# Side-chain swaps in a minibinder against a putative pre-16S rRNA nuclease

A tryptophan on a helix marks the binding site on this target, a putative pre-16S rRNA nuclease from Pseudomonadota. Nearby lie a threonine-rich strand, a leucine-bearing loop and the amino terminus. The binder is a helical protein of 64 residues.

Target sequence: MLLAFDFGYQRIGVATGNLLTGTATPLGAMESAGEPPWNLLDRSIEEWRPGRLLVGIPGGAGAADVATGARDFAAALKRRYGLPVVTTDEQLTSRAAESRLREARASGQMTRRVNKGDIDSHAACIIAEQWMGGPA

Starting binder: SEIERLKKEFLKRLKGEAPISEVARAARRIFKRLARIKDPELRRQAMELKLEIDKRLFERAKRQ

Predicted complex (target, then binder):
């Protein structure tokens, strides 16, 4: 099992990945109040017992502050849990997550209004899927 | 319900003597069937079942 994170200062999108099936599942988003939500993170680590953590690093112009925050978050995860942490380029995952949610709404698979937590959680799914070898 | 039938199908295979690779393959087939469910309330139940299957596969793999 692995956990993937789409880091943000206000919310952190979370997904689990299962290496036995090659599939990811959105777990929702964790609210953040200027510090990592360690109580929620501890519960997720205990529940899923992951062997690896993944953190998306936003790319592109104007993302430097969030990218620094994401790298600091990855370092904090490694210090707290002692697990391998991989960082990945997140820029394309947000666009793919929006496309997947738009496609799901068009096909009738999702009829509710999409919120930011849904987008963040699906971005974390894409991070996990790309690391496991993609959706194919 | 279809979701309950899929859960029973998985649990039956999990309790058998089948290799973890065969149980994982069955889980992937179940996930494809769950993905076809469109009803918003059943979508939530389908996601919950997927997470439960993921947990049980992980627990089974630890014993190997």
């Amino acid at each position: 099992m692995l956990l993937a994170f789409d880091f943000g200062y206000q919310r952190i999108g979370v997904a689990t990945g299962n290496l036995l099936t090659g599939t990811a599942t959105p777990l929702g988003a964790m609210e953040s109040a200027g510090e990592p939500p360690w109580n929620l993170l501890d519960r997720s680590i205990e529940e899923w017992r992951p062997g690896r953590l993944l953190v998306g690093i936003p790319g592109g112009a104007g993302a430097a502050d969030v990218a620094t925050g994401a790298r600091d978050f990855a370092a904090a995860l490694k210090r707290r849990y002692g697990l391998p942490v991989v960082t990945t380029d997140e820029q394309l995952t947000s666009r793919a997550a929006e496309s997947r949610l738009r496609e799901a709404r068009a096909s009738g698979q999702m009829t509710r209004r999409v919120n930011k937590g849904d987008i963040d959680s699906h971005a974390a799914c894409i991070i996990a899927e790309q690391w496991m070898g993609g959706p194919a | 319900s279809e979701i309950e039938r899929l859960k029973k199908e998985f649990l039956k295979r999990l309790k058998g003597e089948a290799p973890i690779s065969e149980v994982a393959r069955a889980a992937r087939r179940i996930f494809k069937r769950l993905a076809r469910i469109k009803d918003p309330e059943l979508r939530r139940q389908a996601m919950e079942l997927k997470l439960e299957i993921d947990k049980r596969l992980f627990e089974r793999a630890k014993r190997q």

All structures and binding outcomes here come from prediction, and none is measured. Each variant is built on, and compared with, the working design, meaning the best one so far. Swaps always refer to binder residues.

## F31H

Phe31, on the binder's second helix, rests against target Thr21 and Thr23. The predicted binding call for F31H is a loss, and the swap is dropped. The variant has no reliably modelled position on the target. Histidine is smaller and more polar, so it may cover the threonine methyl groups less well.

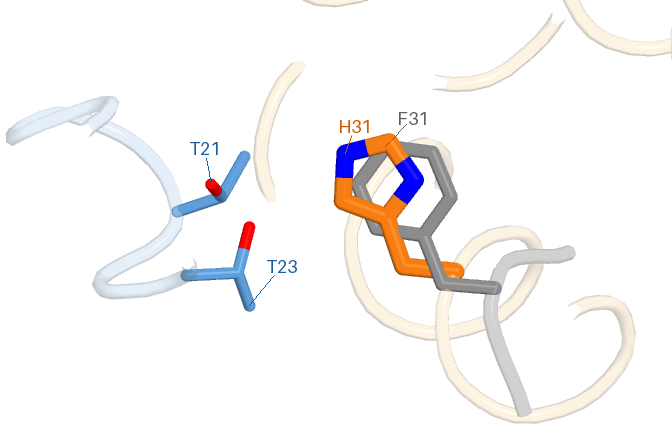
F31H beside target Thr21 and Thr23, with the old side chain in gray, the new one in orange and target residues in blue. The close-ups each come from a single predicted structure, whose polar contacts are dashed; the text counts only contacts that most of the models share.

## A24I

Binder Ala24, on the same helix, touches target Leu20. Predicted binding after A24I is on par with that of the working design, which stays unchanged. Isoleucine meets the same leucine, so its extra bulk finds no new partner. Binder Arg28 gains a hydrogen bond to the target's Thr21 backbone, while binder Ala35 loses its backbone bond to target Gln109.

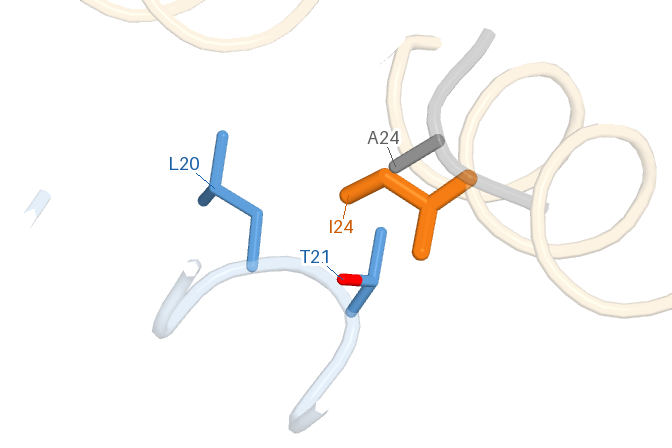
A24I with target Leu20 and Thr21.

## P40A

Pro40, on the binder's third helix, grazes target Thr111. The computed outcome for P40A is a wash, and proline stays. Alanine sits more firmly against Thr111, but this contact seems to matter little.

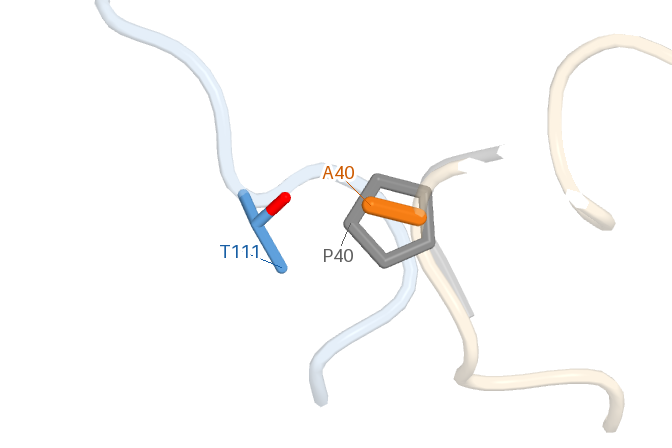
P40A with target Thr111.

## A24E, A27S, K38A and P40R

Binder Ala24 touches target Leu20 and Ala27 skims Thr21, while the loop residue Lys38 brushes target Ser107, Gly108 and Gln109, and Pro40 grazes Thr111. For this variant, the predicted strength of binding shrinks sharply, and it is discarded. No dependable complex emerges. A charged glutamate against Leu20 is a plausible cause, but the four swaps cannot be separated.

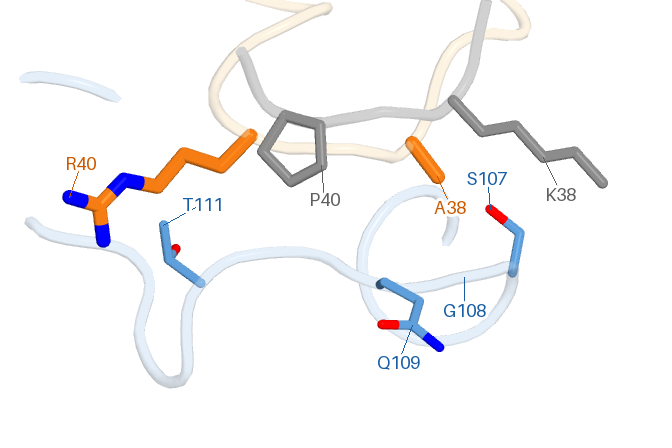
K38A and P40R with target Ser107, Gly108, Gln109 and Thr111.

## F58N

Phe58, on the binder's third helix, lies against target Met1 and Arg49. The F58N variant is predicted to bind more strongly and becomes the working design. Asparagine keeps the Met1 contact and gives up Arg49. The contacts alone do not explain the gain, though a small polar group may suit this partly charged spot better than a ring.

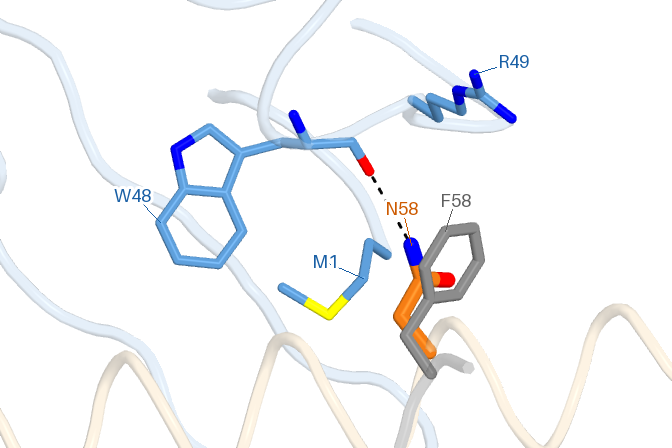
F58N with target Met1, Trp48 and Arg49.

## L51K

Binder Leu51 nestles among target Thr25, Leu27 and Trp48. With L51K, predicted binding holds, and the working design keeps leucine. Lysine reaches all three residues, probably because its long hydrocarbon stem can stand in for a nonpolar side chain.

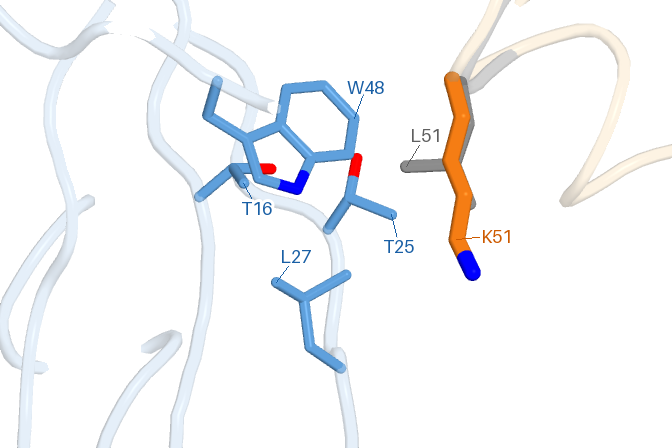
L51K with target Thr16, Thr25, Leu27 and Trp48.

## L51K and E59D

The same swap at binder Leu51 is now paired with one at Glu59, which has no lasting target contact. The predicted call for the pair is a gain, and both are carried forward.

Lys51 touches target Thr25 and Trp48, and Asp59 just reaches Arg49. Binder Asn58 gains a hydrogen bond to the Arg49 backbone, and binder Ile20 meets target Leu20. Since L51K alone is neutral, E59D appears to make the difference, at least alongside Lys51, perhaps by bringing its negative charge near the arginine.

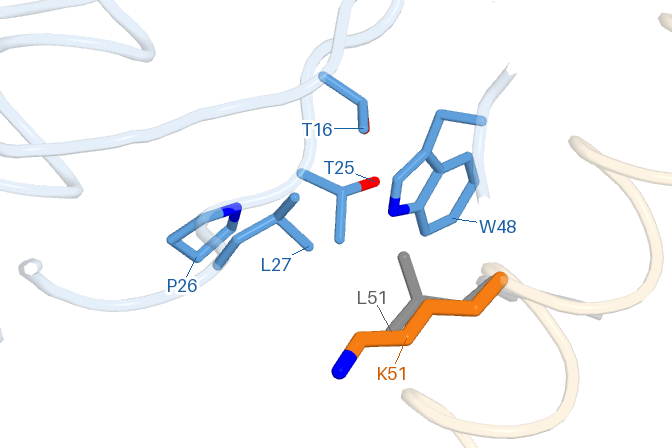
L51K with target Thr16, Thr25, Pro26, Leu27 and Trp48.

## K38D and K55Q

Binder Lys38 brushes target Gly108, while Lys55 lies against Glu47 and Trp48 and forms a salt bridge with Glu47. Predicted binding after these swaps is far worse than that of the working design, and neither is kept.

Asp38 has no steady partner. Gln55 retains Trp48 and hydrogen-bonds to the Glu47 backbone, but the salt bridge is gone. So are the bonds from binder Lys50 to target Thr23 and from binder Asn58 to the Arg49 backbone. The lost charge pair is a likely contributor, although neither swap is tested alone.

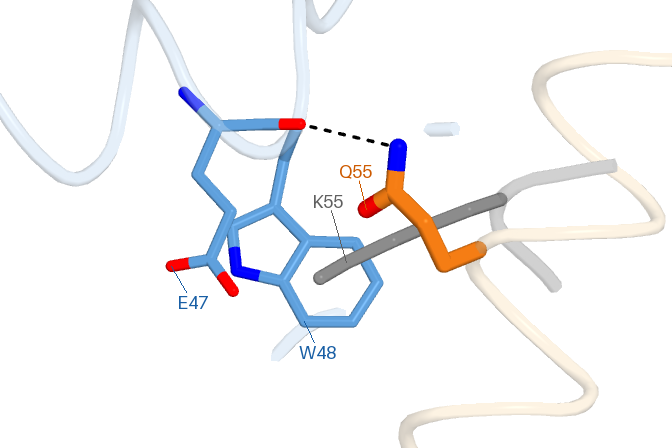
K55Q with target Glu47 and Trp48.

## K62L

Lys62, near the binder's carboxyl end, rests against target Arg49 and hydrogen-bonds to its backbone. The computed outcome for K62L is a gain, and leucine enters the working design. It keeps the side-chain contact without the hydrogen bond, while binder Ala35 and Arg43 pick up contacts with target Gln109. Removing a positive charge beside the arginine may relieve repulsion.

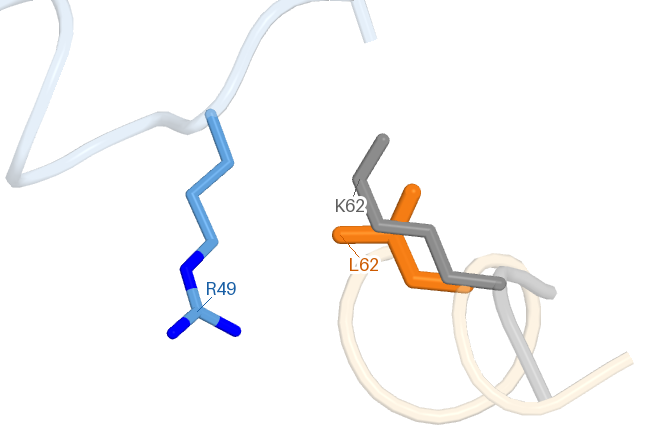
K62L with target Arg49.

## A26N, R28K, K50E and N58Y

Binder Ala26 has no steady partner, whereas Arg28 bonds to the target's Leu20 backbone and touches Thr21. Lys50 hydrogen-bonds to target Thr23, Thr25 and the Ala24 backbone. Asn58 touches Met1 and bonds to the backbones of Trp48 and Arg49.

For this variant, predicted binding strength falls steeply, and it is set aside. Its placement on the target is uncertain. Three hydrogen-bonding side chains change together, so no single swap can be blamed.

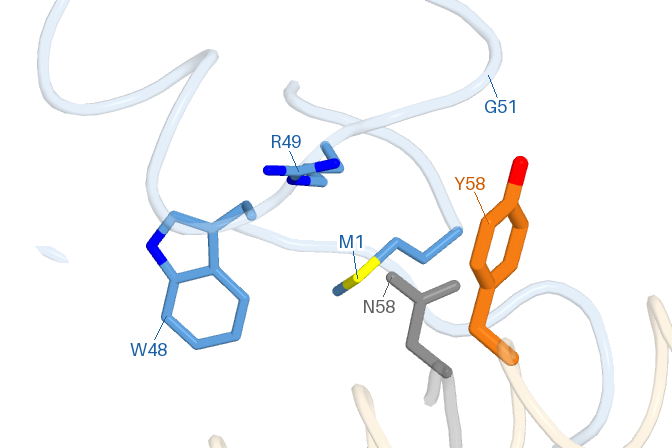
N58Y with target Met1, Trp48, Arg49 and Gly51.

## D54Y

Asp54, midway along the binder's third helix, touches target Met1 and Asn18 and hydrogen-bonds to Asn18 and Thr25. The D54Y variant is expected to bind less strongly, so aspartate stays.

Tyrosine spreads over more of the target, including Thr16, Gly17, Ala24 and Trp48, and bonds to Thr23 and the Thr23 and Ala24 backbones. However, both original hydrogen bonds disappear, binder Lys50 loses its bond to Thr23, and binder Met47 and Pro40 leave Thr25 and Thr111, respectively. The ring appears to disrupt a polar network worth more than the added surface.

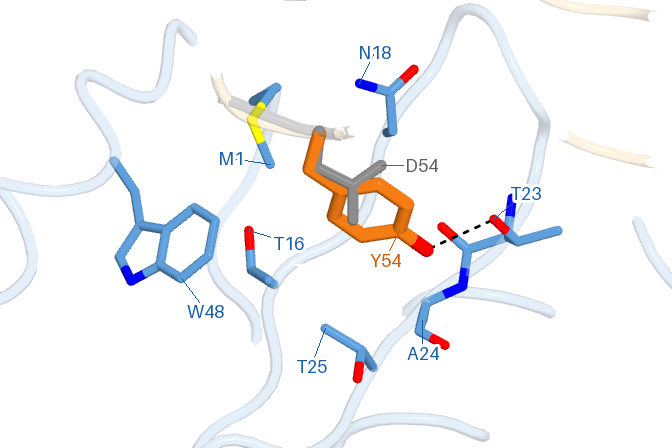
D54Y with target Met1, Thr16, Asn18, Thr23, Ala24, Thr25 and Trp48.

## F31S, R43Y, D54S and N58F

Binder Phe31 covers target Thr21 and Thr23, and Arg43 touches Gln109. Asp54 bonds to target Asn18 and Thr25, and Asn58 to the Trp48 and Arg49 backbones. With these swaps, predicted binding worsens greatly, and all are dropped. The complex cannot be modelled with confidence. The result fits the single-swap preferences at positions 31, 54 and 58, without showing which matters most.

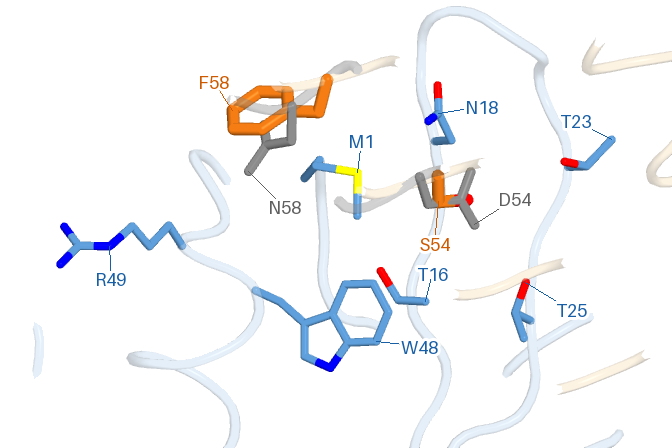
D54S and N58F with target Met1, Thr16, Asn18, Thr23, Thr25, Trp48 and Arg49.

## R28K, L42E, K50E and D54L

Binder Arg28 bonds to the target's Leu20 backbone, Lys50 and Asp54 form the polar network around target Asn18, Thr23 and Thr25, and Leu42 makes no steady contact. The predicted call is a large loss, and the working design stands. No trustworthy binding arrangement is found. Reversing one charge in the network and making its neighbor nonpolar could dismantle it, though the other swaps may contribute.

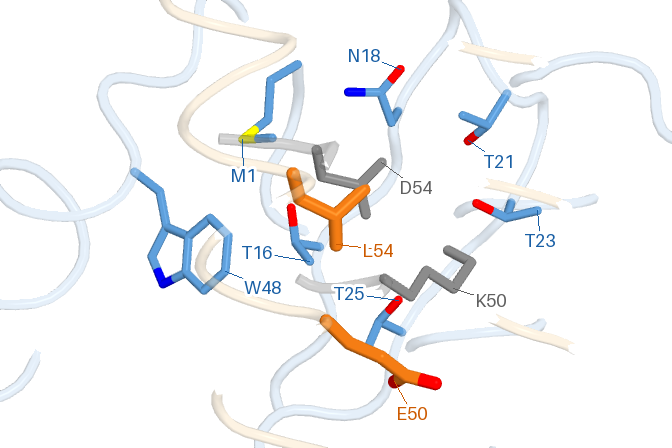
D54L and K50E with target Met1, Thr16, Asn18, Thr21, Thr23, Thr25 and Trp48.

## Q45E

Gln45, on the binder's third helix, has no lasting target contact. Predicted binding after Q45E matches that of the working design, and glutamine stays. Glutamate also finds no partner, which probably explains the indifference. Binder Lys51 loses a contact with target Leu27 at no evident cost.

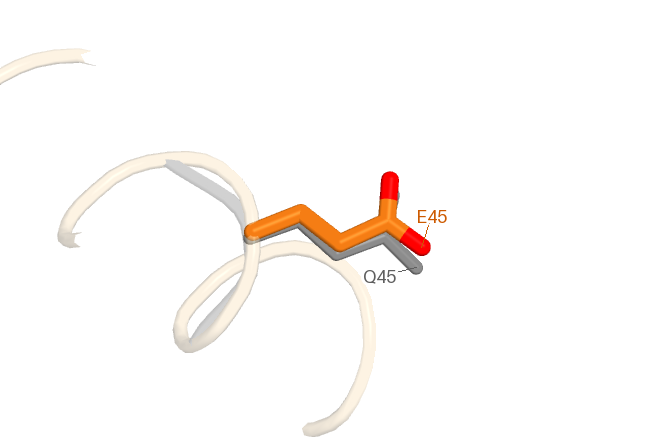
Q45E, with no target residue close enough to be drawn.

## K38L

Binder Lys38 lightly touches target Ser107, Gly108 and Gln109. The computed outcome for K38L is a wash, and the swap is not adopted. Leucine settles against Gln109, and binder Lys51 again loses target Leu27. A positive charge seems unnecessary at this loop position.

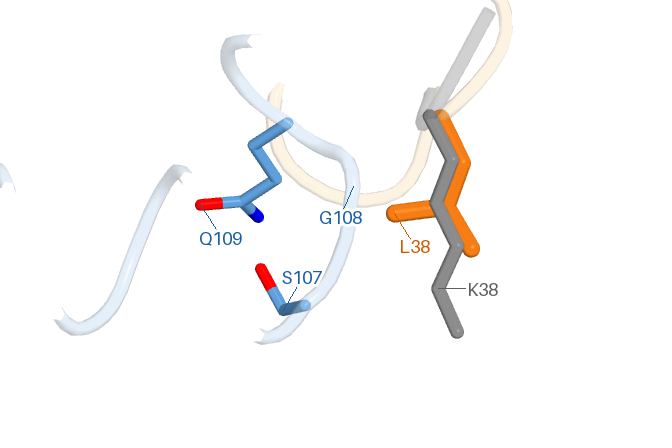
K38L with target Ser107, Gly108 and Gln109.

## A18E, A35G, R43K and A61K

Binder Ala18, in a loop, has no steady partner. Ala35 bonds through its backbone to target Gln109, Arg43 touches that same residue, and Ala61 grazes target Leu20. For this variant, the predicted strength of binding grows, and all four swaps are kept.

Lys61 lies against Leu20, while Glu18, Gly35 and Lys43 make no steady target contact and binder Pro40 leaves target Thr111. The lysine stem may help by covering the leucine, but its share of the gain is not isolated.

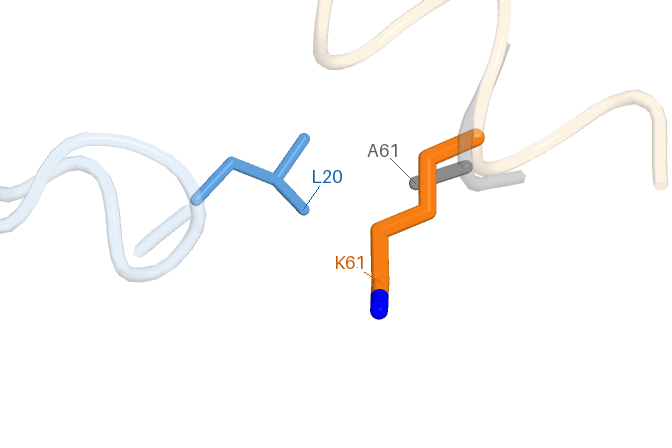
A61K with target Leu20.

## The resulting design

The best design carries A18E, A35G, R43K, L51K, F58N, E59D, A61K and K62L. It is predicted to bind far better than the starting binder, with a confidently modelled interface in which binder Asp59 forms a salt bridge with target Arg49.

Final binder: SEIERLKKEFLKRLKGEEPISEVARAARRIFKRLGRIKDPELKRQAMELKKEIDKRLNDRKLRQ

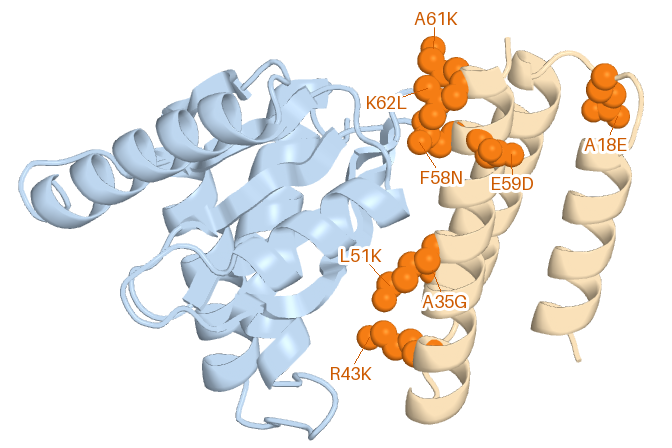
The whole final complex, with the target in pale blue, the binder in pale orange and side chains that differ from the start as orange spheres.

## What the predictions favor

At the center, the predictions favor keeping binder Lys50 and Asp54, which hydrogen-bond to target Thr23, Thr25 and Asn18, with Met47 against target Thr25 and Pro26. Beside target Trp48, position 51 accepts leucine or lysine, and Lys55 supplies a positive partner for target Glu47. Around target Arg49, the preferred set is a small amide at 58, aspartate at 59 and uncharged leucine at 62.

Target Leu20 is covered by hydrocarbon from binder Ile20, Ala24 and the stem of Lys61, and binder Arg28 bonds to its backbone. Phenylalanine is favored over histidine at 31, against target Thr21 and Thr23. Contacts with target Gln109 and Thr111 appear dispensable.

The predictions argue against a bulky ring at 54 or 58 and a more polar residue at 31. Replacing Arg28, Lys50 or Lys55 also looks risky, although that evidence comes only from combined swaps.